A cysteine, set in a helix just beyond a cluster of acidic side chains, marks this site on an AlpA family phage regulatory protein from Pseudomonadota. The binder is an antibody Fv.

Target sequence: MQIIRRAALCKKLGGIGTVSLWRLTRDDPSFPAGIKINKRIVGWLEHEIDDWIECRAASRVAKPEATAIGGGKND

Starting design: VH: QVQLQQSGPELVRPGASVKISCKASGYDLIYYFFNWVKQRPGQGLEWIGWILQFNGAIKYNEKFKGKATLTVDKSSSTAFMQLSSLTSEDSAVYFCATRRPSSGDYWGQGTTVTVSS VL: DIVMTQAAFSNPVTLGTSASISCRSSKSVVYFLGYTYLYWYLQRPGQSPQLLIYRASNRASGVPDRFSGSGSGTDFALRISRVEAEDVGVYYCGQFDVTSSTFGTGTKLELK

Structure prediction before any mutation:
Amino acid sequence: MQIIRRAALCKKLGGIGTVSLWRLTRDDPSFPAGIKINKRIVGWLEHEIDDWIECRAASRVAKPEATAIGGGKND
Amino acid sequence: QVQLQQSGPELVRPGASVKISCKASGYDLIYYFFNWVKQRPGQGLEWIGWILQFNGAIKYNEKFKGKATLTVDKSSSTAFMQLSSLTSEDSAVYFCATRRPSSGDYWGQGTTVTVSS
Amino acid sequence: DIVMTQAAFSNPVTLGTSASISCRSSKSVVYFLGYTYLYWYLQRPGQSPQLLIYRASNRASGVPDRFSGSGSGTDFALRISRVEAEDVGVYYCGQFDVTSSTFGTGTKLELK
């Protein structure tokens, strides 16, 4: 079981910024919940992040061509 | 601890349809793929397609488009596969398997479908 | 589509010795997350396939440590040290990505 921290997670998600990651954790109920490593540091289980990413990618390729253009990036 | 229970054997006539089920228990299915796999007697494994319980997204092996139709009932944690226009080539054992992308998978016991005139 | 190639039979082995089963993919099975999505299964006579190895080298829960997976890119191997009678069956490699899944043709493990 491996923990991925904020900076590495931003990179893993395509180089998104920390504000974008914060919004994702707030607004997407399917996004894996963070865990406290200590009082100031939050991490995520990497396998949960991987699962979420793969489900999102699978949904995109399974949908009609319009989904491929707009992807899961829209609200 | 994940368990998959498939519906029982089916004996059907050519040209008919059959619907087999795969009930999952022992976990939350949000990040799981339900896969279906065909195995004819003495033959290898052939992937039919997957369906995500998460949102119902589906991907078929091109060979099985028009033959197989995948659905999922979220409330009962049950995946279904309907096989249509049955021929003797459809006689096989059909497995369901759940796969979590980050880890291993679990397989049902198989459902034997026999197409006989 | 990706073709997964296996020999139909392994070289016969003696109980207690090691065996190696090969699998070759027609394309890389390393996908955008950087993992190698190569899986190994054992199907014993009359049973469902059982996962042995996921992501090329990780043993599934409950699988003895005498099973190990190796390889990268397109060439993969499953090694079985100290072969036991219960290891007899057909071994499949498989690749799973977001767009498709493909199984190898299977390799039957035979005892001398």
């Amino acid at each position: 079981m491996q923990i991925i921290r904020r900076a590495a997670l931003c990179k893993k998600l395509g180089g998104i910024g920390t504000v974008s990651l914060w919004r994702l954790t707030r607004d997407d109920p399917s996004f894996p919940a963070g865990i406290k490593i200590n009082k100031r540091i939050v991490g995520w289980l990497e396998h949960e992040i991987d699962d979420w990413i793969e489900c999102r990618a699978a949904s995109r390729v399974a949908k009609p061509e319009a989904t491929a253009i707009g992807g899961g990036k829209n609200d | 601890q994940v368990q998959l229970q498939q519906s029982g054997p089916e004996l059907v006539r050519p040209g008919a349809s059959v619907k087999i089920s795969c009930k999952a228990s022992g976990y939350d299915l949000i990040y799981y793929f339900f896969n279906w796999v065909k195995q004819r007697p003495g033959q290898g494994l052939e992937w039919i397609g997957w369906i995500l319980q998460f949102n119902g997204a589906i991907k078929y092996n091109e060979k099985f488009k028009g033959k197989a139709t995948l659905t999922v009932d979220k409330s009962s944690s049950t995946a279904f596969m309907q096989l249509s226009s049955l021929t003797s080539e459809d006689s096989a054992v059909y497995f369901c398997a759940t796969r979590r992308p980050s880890s291993g998978d679990y397989w049902g016991q198989g459902t034997t479908v026999t197409v006989s005139s | 589509d990706i073709v997964m190639t296996q020999a139909a039979f392994s070289n016969p082995v003696t109980l207690g010795t090691s065996a190696s089963i090969s699998c070759r993919s027609s394309k890389s099975v390393v996908y955008f997350l950087g993992y190698t999505y190569l899986y190994w299964y054992l199907q014993r006579p009359g049973q469902s396939p059982q996962l042995l190895i996921y992501r090329a080298s990780n043993r599934a829960s409950g699988v003895p440590d005498r099973f190990s997976g190796s390889g990268s890119g397109t060439d993969f191997a499953l090694r079985i040290s100290r072969v036991e009678a219960e290891d007899v069956g057909v071994y499949y490699c498989g690749q799973f990505d977001v767009t498709s899944s493909t199984f190898g043709t299977g390799t039957k493990l035979e005892l001398k």

All structures and binding effects here are computed, and would need experiments to confirm them. Binder residues are marked HC (heavy chain) or LC (light chain), and unmarked residues are the target's. Numbering is sequential along each chain.

## Candidate 1

HC Y31 in CDR-H1 hydrogen-bonds to the S30 backbone and rests against D51, W52 and C55. LC L33 in CDR-L1 touches D50, I53 and E54. What does HC Y31→H + LC L33→W do?

Prediction: Computed binding goes down, so the start remains the working design. No reliable pose emerges, leaving the cause unclear.

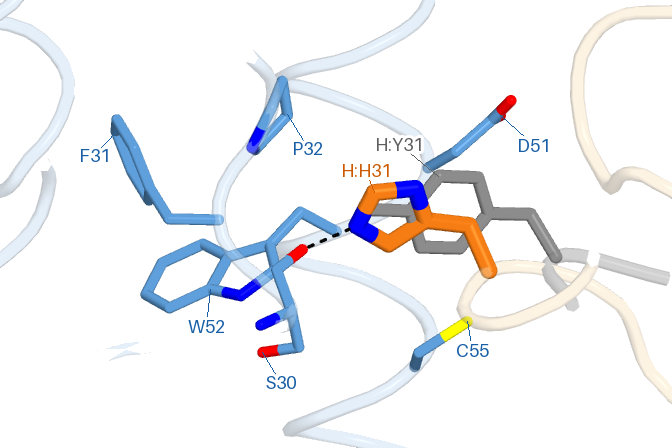
HC Y31→H near S30, D51, W52 and C55, with the old side chain gray, the new orange and target residues blue. The close-ups each come from a single predicted structure, whose polar contacts are dashed; the text follows the consensus of the predictions, so the two can differ.

## Candidate 2

HC S102 in CDR-H3 touches H47 and hydrogen-bonds to D51 through both backbone and side chain. How does HC Y31→L + HC S102→G fare?

Prediction: It is expected to be a weaker binder and is dropped. Both swaps remove a hydroxyl, but the pose is too uncertain to confirm an explanation.

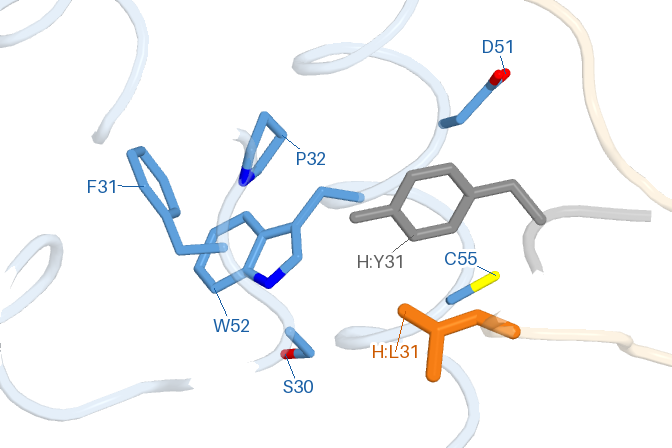
HC Y31→L near S30, W52 and C55.

## Candidate 3

HC P101 in CDR-H3 lies against D51 and E54, while LC D97 in CDR-L3 has no lasting target contact. What follows from HC P101→L + LC D97→N?

Prediction: Computed binding goes up sharply, and both swaps enter the working design. HC L101 meets D50 and E54, and HC F33 reaches E54, though a few contacts elsewhere lapse. LC N97 stays off the target. Replacing proline may relax the loop, and shedding a negative charge may suit this acidic site; their shares cannot be separated.

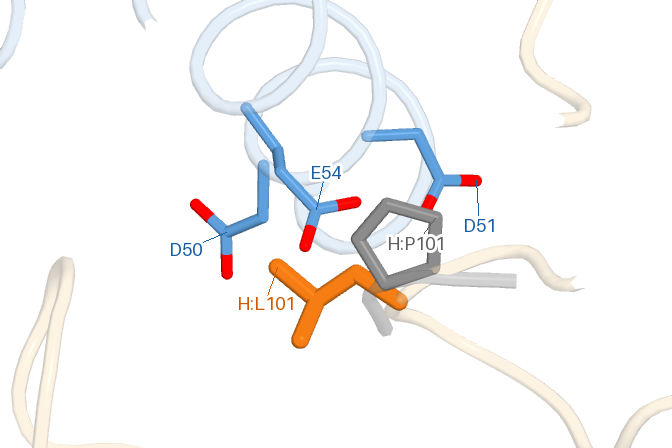
HC P101→L beside D50, D51 and E54.

## Candidate 4

HC L101 now covers D50 and E54, next to HC S102 and its bonds to D51. What about HC L101→R + HC S102→H?

Prediction: The pair is predicted to diminish binding greatly and is discarded. The arginine forms a salt bridge with E54, but the histidine loses H47 and both hydrogen bonds to D51. Those losses may outweigh the new charge pair.

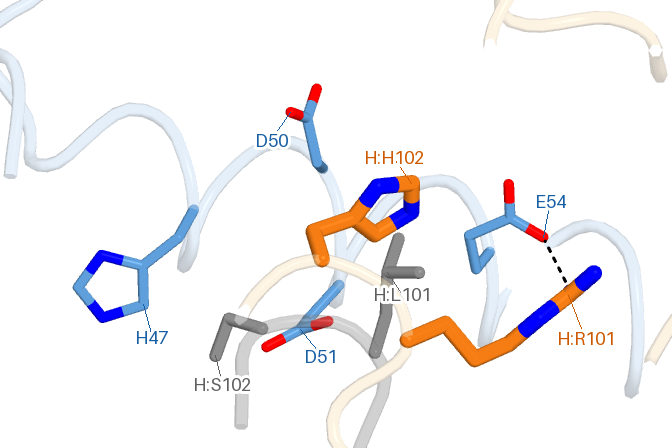
HC L101→R + HC S102→H with H47, D50, D51 and E54.

## Candidate 5

HC Q53 in CDR-H2 makes no consistent target contact, and LC F32 in CDR-L1 touches only A57. Where does HC Q53→Y + LC F32→L lead?

Prediction: This is expected to be a much stronger binder and becomes the working design. LC L32 contacts I53, E54 and A57, suggesting that leucine fits the helix better than a flat ring. HC Y53 stays clear of the target, though it could contribute indirectly.

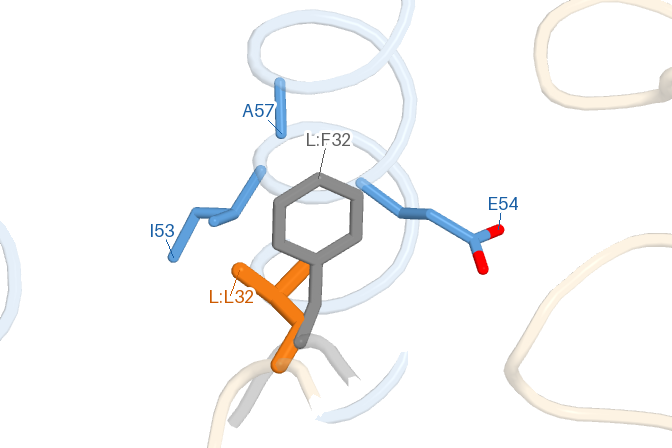
LC F32→L against I53, E54 and A57.

## Candidate 6

In the working design, HC Y31 also touches P32, and the HC L101 backbone hydrogen-bonds to E54. What is the effect of HC Y31→F + HC L101→I?

Prediction: Computed binding goes down steeply, and neither swap is kept. Phenylalanine retains the packing but loses the bond to S30. Isoleucine keeps leucine's contacts and adds D51. The missing hydroxyl is the visible suspect, although branching nearer the backbone could also strain CDR-H3.

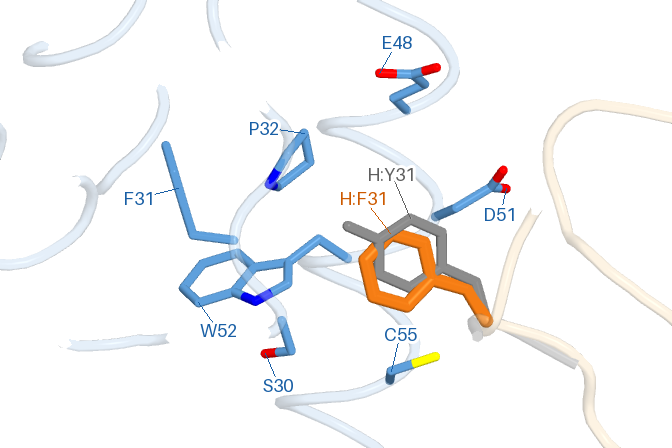
HC Y31→F among S30, P32, D51, W52 and C55.

## Candidate 7

In CDR-H2, HC L52 touches C55, and HC F54 touches S30 and C55. How does HC L52→N + HC F54→L compare?

Prediction: A weaker binder is expected, so the working design stands. Both residues keep their partners, and HC N55 gains a hydrogen bond to the C55 backbone. However, HC W50 leaves A62 and LC Y37 stops packing against E54. The cysteine may prefer fuller nonpolar cover.

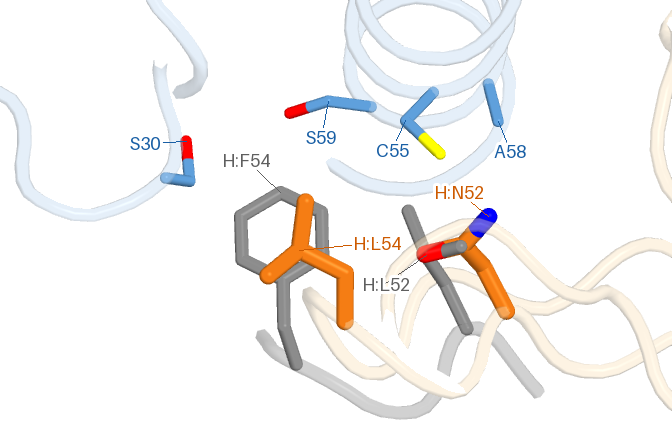
HC L52→N + HC F54→L near S30, C55 and S59.

## Candidate 8

HC Y31 spans the S30 loop and the helix, while LC L32 lies along I53, E54 and A57. What happens with HC Y31→G + LC L32→D?

Prediction: These swaps are predicted to diminish binding severely and are set aside. The complex cannot be modelled with confidence. Chemically, glycine removes a large contact surface, and aspartate could repel E54.

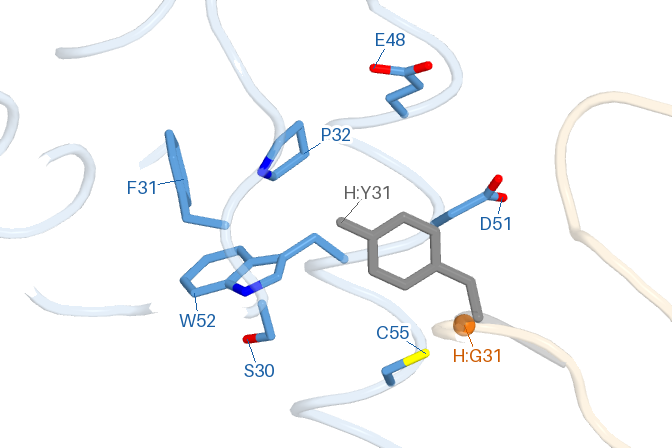
HC Y31→G near S30, P32, W52 and C55.

## Candidate 9

HC R100 in CDR-H3 forms a salt bridge with D51, and LC T99 in CDR-L3 touches V61. What comes of HC R100→F + LC T99→A?

Prediction: Computed binding goes down substantially, and the candidate is dropped. Both replacements only graze their partners, and the HC L101 backbone bond to E54 disappears. Losing the charge pair probably matters most, though neither swap is tested alone.

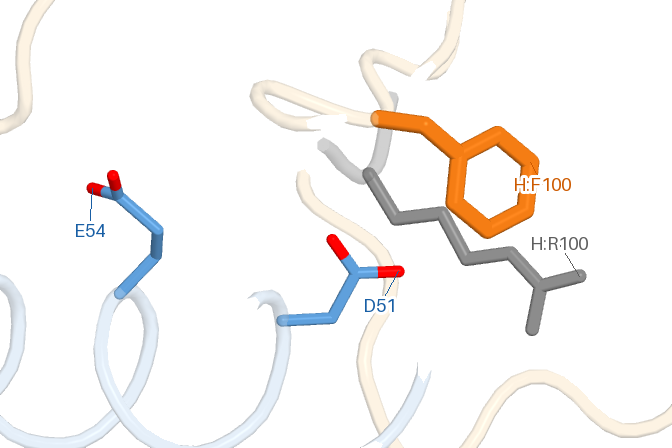
HC R100→F near D51 and E54.

## Candidate 10

HC I58 in CDR-H2 brushes A62 and K63. LC Y37 in CDR-L1 packs against E54 and hydrogen-bonds to it. What does HC I58→E + LC Y37→F change?

Prediction: Computed binding stays about level, and the working design is retained. The glutamate skims A62 without pairing with K63, and the phenylalanine loses the bond and most contact with E54. That bond may be dispensable, unless the two swaps offset each other.

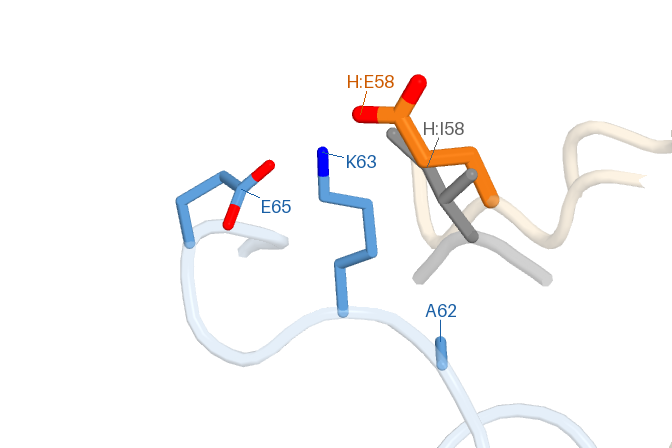
HC I58→E near A62, K63 and E65.

## Candidate 11

HC I30 in CDR-H1 touches S30, and HC L52 sits against C55. How does HC I30→H + HC L52→Q perform?

Prediction: It is expected to be a weaker binder and is not adopted. Both contacts persist, and glutamine adds hydrogen bonds to S59 and the C55 backbone. As with asparagine here, burying a polar group may cost more than it returns, though the histidine could be responsible.

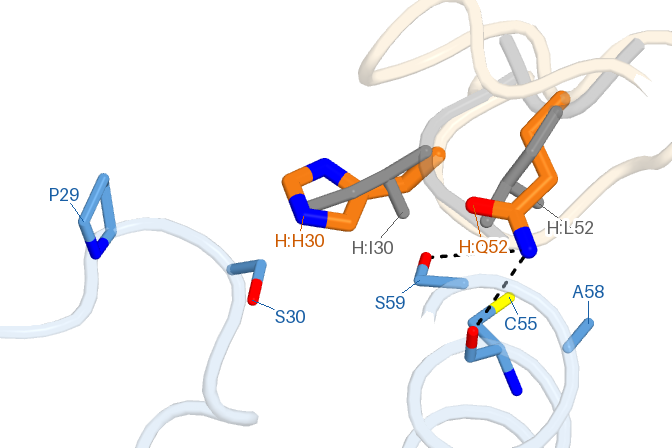
HC I30→H + HC L52→Q with S30, C55 and S59.

## Candidate 12

HC A57 in CDR-H2 has only glancing contact with S59 and A62, while HC L101 meets D50 and E54. What results from HC A57→V + HC L101→F?

Prediction: The pair is predicted to diminish binding and is left behind. Valine packs against both its neighbors, and phenylalanine still touches D50 and E54. Yet E54 loses its hydrogen bonds to the HC 101 backbone and LC Y37. The ring may crowd the adjacent light chain.

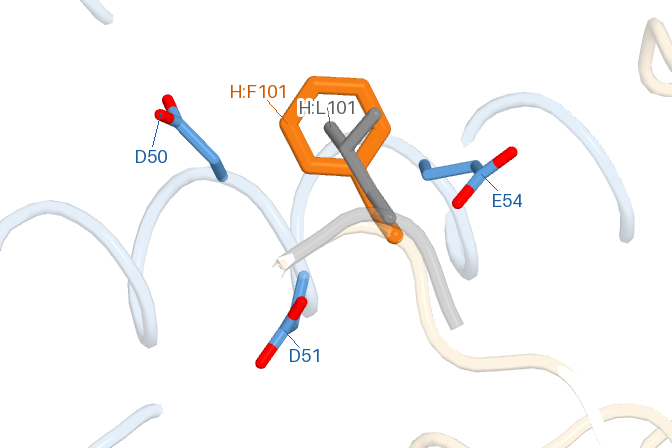
HC L101→F beside D50, D51 and E54.

## Candidate 13

HC Y31 bonds to the S30 backbone, and HC L101 bonds to E54. What about HC Y31→R + HC L101→F?

Prediction: A far weaker binder is expected, so nothing carries forward. Arginine keeps tyrosine's contacts, including the hydrogen bond, suggesting that this bond alone is not enough. The HC F101 backbone bonds to D51 and E54, but LC Y35 loses D50 and LC Y37 loses its packing against E54, again consistent with crowding.

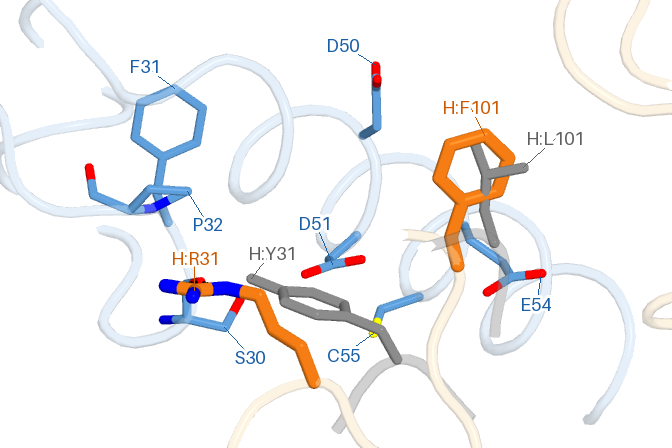
HC Y31→R + HC L101→F with S30, D50, D51, E54 and C55.

## Candidate 14

HC S102 bonds twice to D51, and LC L33 touches D50 and I53. What is the outcome of HC S102→A + LC L33→I?

Prediction: Computed binding goes down markedly, and both swaps are rejected. Alanine keeps H47 and the backbone bond but loses the side-chain bond to D51, while isoleucine loses I53. Either loss could explain the drop.

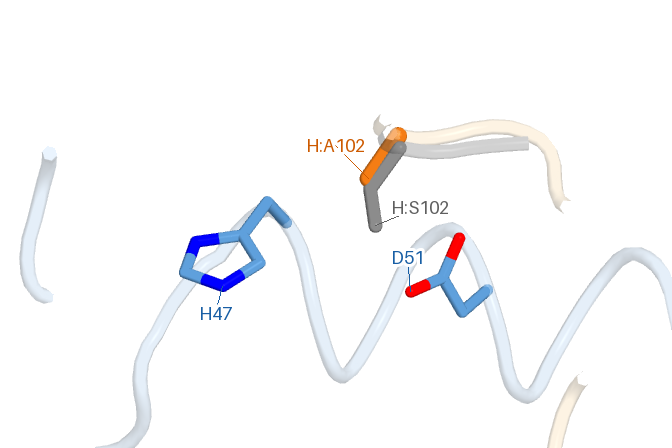
HC S102→A beside H47 and D51.

## Candidate 15

HC G56 in CDR-H2 has no regular target partner, whereas LC L33 rests on D50 and I53. How does HC G56→V + LC L33→R fare?

Prediction: This is expected to be a much weaker binder and is dropped. Arginine keeps I53 but leaves D50 and bonds to the K12 backbone, bringing two positive charges close. Repulsion is plausible, and valine, still off the target, may distort its loop.

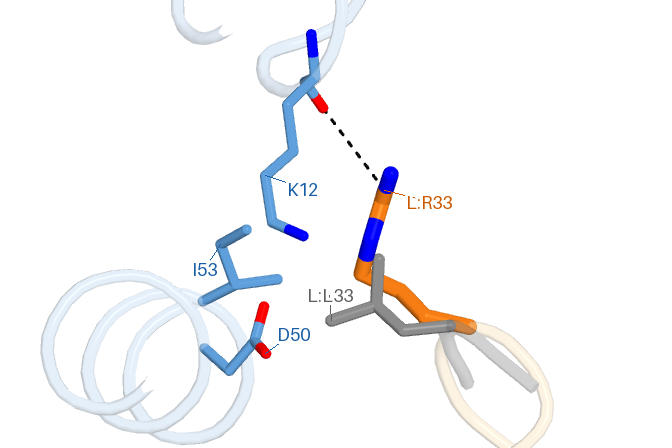
LC L33→R near K12, D50 and I53.

## What the predictions favor

Candidate 5 is the best overall, carrying HC P101→L + LC D97→N + HC Q53→Y + LC F32→L. It is predicted to bind much more strongly than the start, with moderate confidence in the modelled interface.

Final design: VH: QVQLQQSGPELVRPGASVKISCKASGYDLIYYFFNWVKQRPGQGLEWIGWILYFNGAIKYNEKFKGKATLTVDKSSSTAFMQLSSLTSEDSAVYFCATRRLSSGDYWGQGTTVTVSS VL: DIVMTQAAFSNPVTLGTSASISCRSSKSVVYLLGYTYLYWYLQRPGQSPQLLIYRASNRASGVPDRFSGSGSGTDFALRISRVEAEDVGVYYCGQFNVTSSTFGTGTKLELK

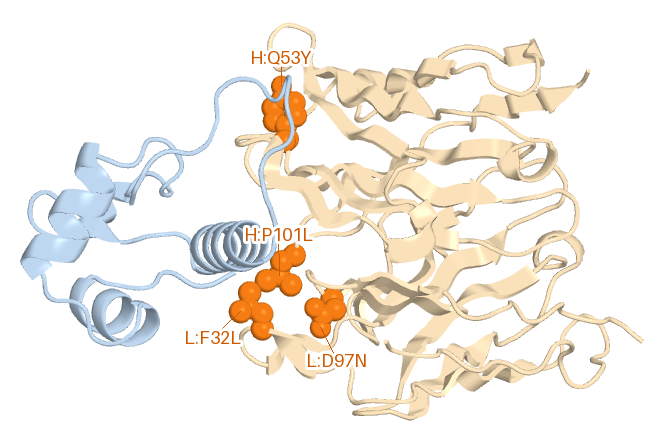
The final complex, with the target pale blue, the binder pale orange and changed side chains as orange spheres.

Because every swap comes paired, these preferences are inferences. At the acidic patch, the predictions favor HC R100 and the small hydroxyl-bearing HC S102 facing D51, with leucine at HC 101 across D50 and E54. HC R99 forms a salt bridge with E54 and LC Y35 hydrogen-bonds to D50, though neither is varied.

Around C55 and S30, they favor tyrosine at HC 31, offering both a ring and a hydrogen bond, alongside nonpolar HC L52 and HC F54. Near I53, they favor leucines at LC 32 and LC 33.

They argue against bulkier or β-branched residues at HC 101, polar amides at HC 52, negative charge at LC 32, positive charge near K12, and giving up the bonds to D51 for new contacts elsewhere.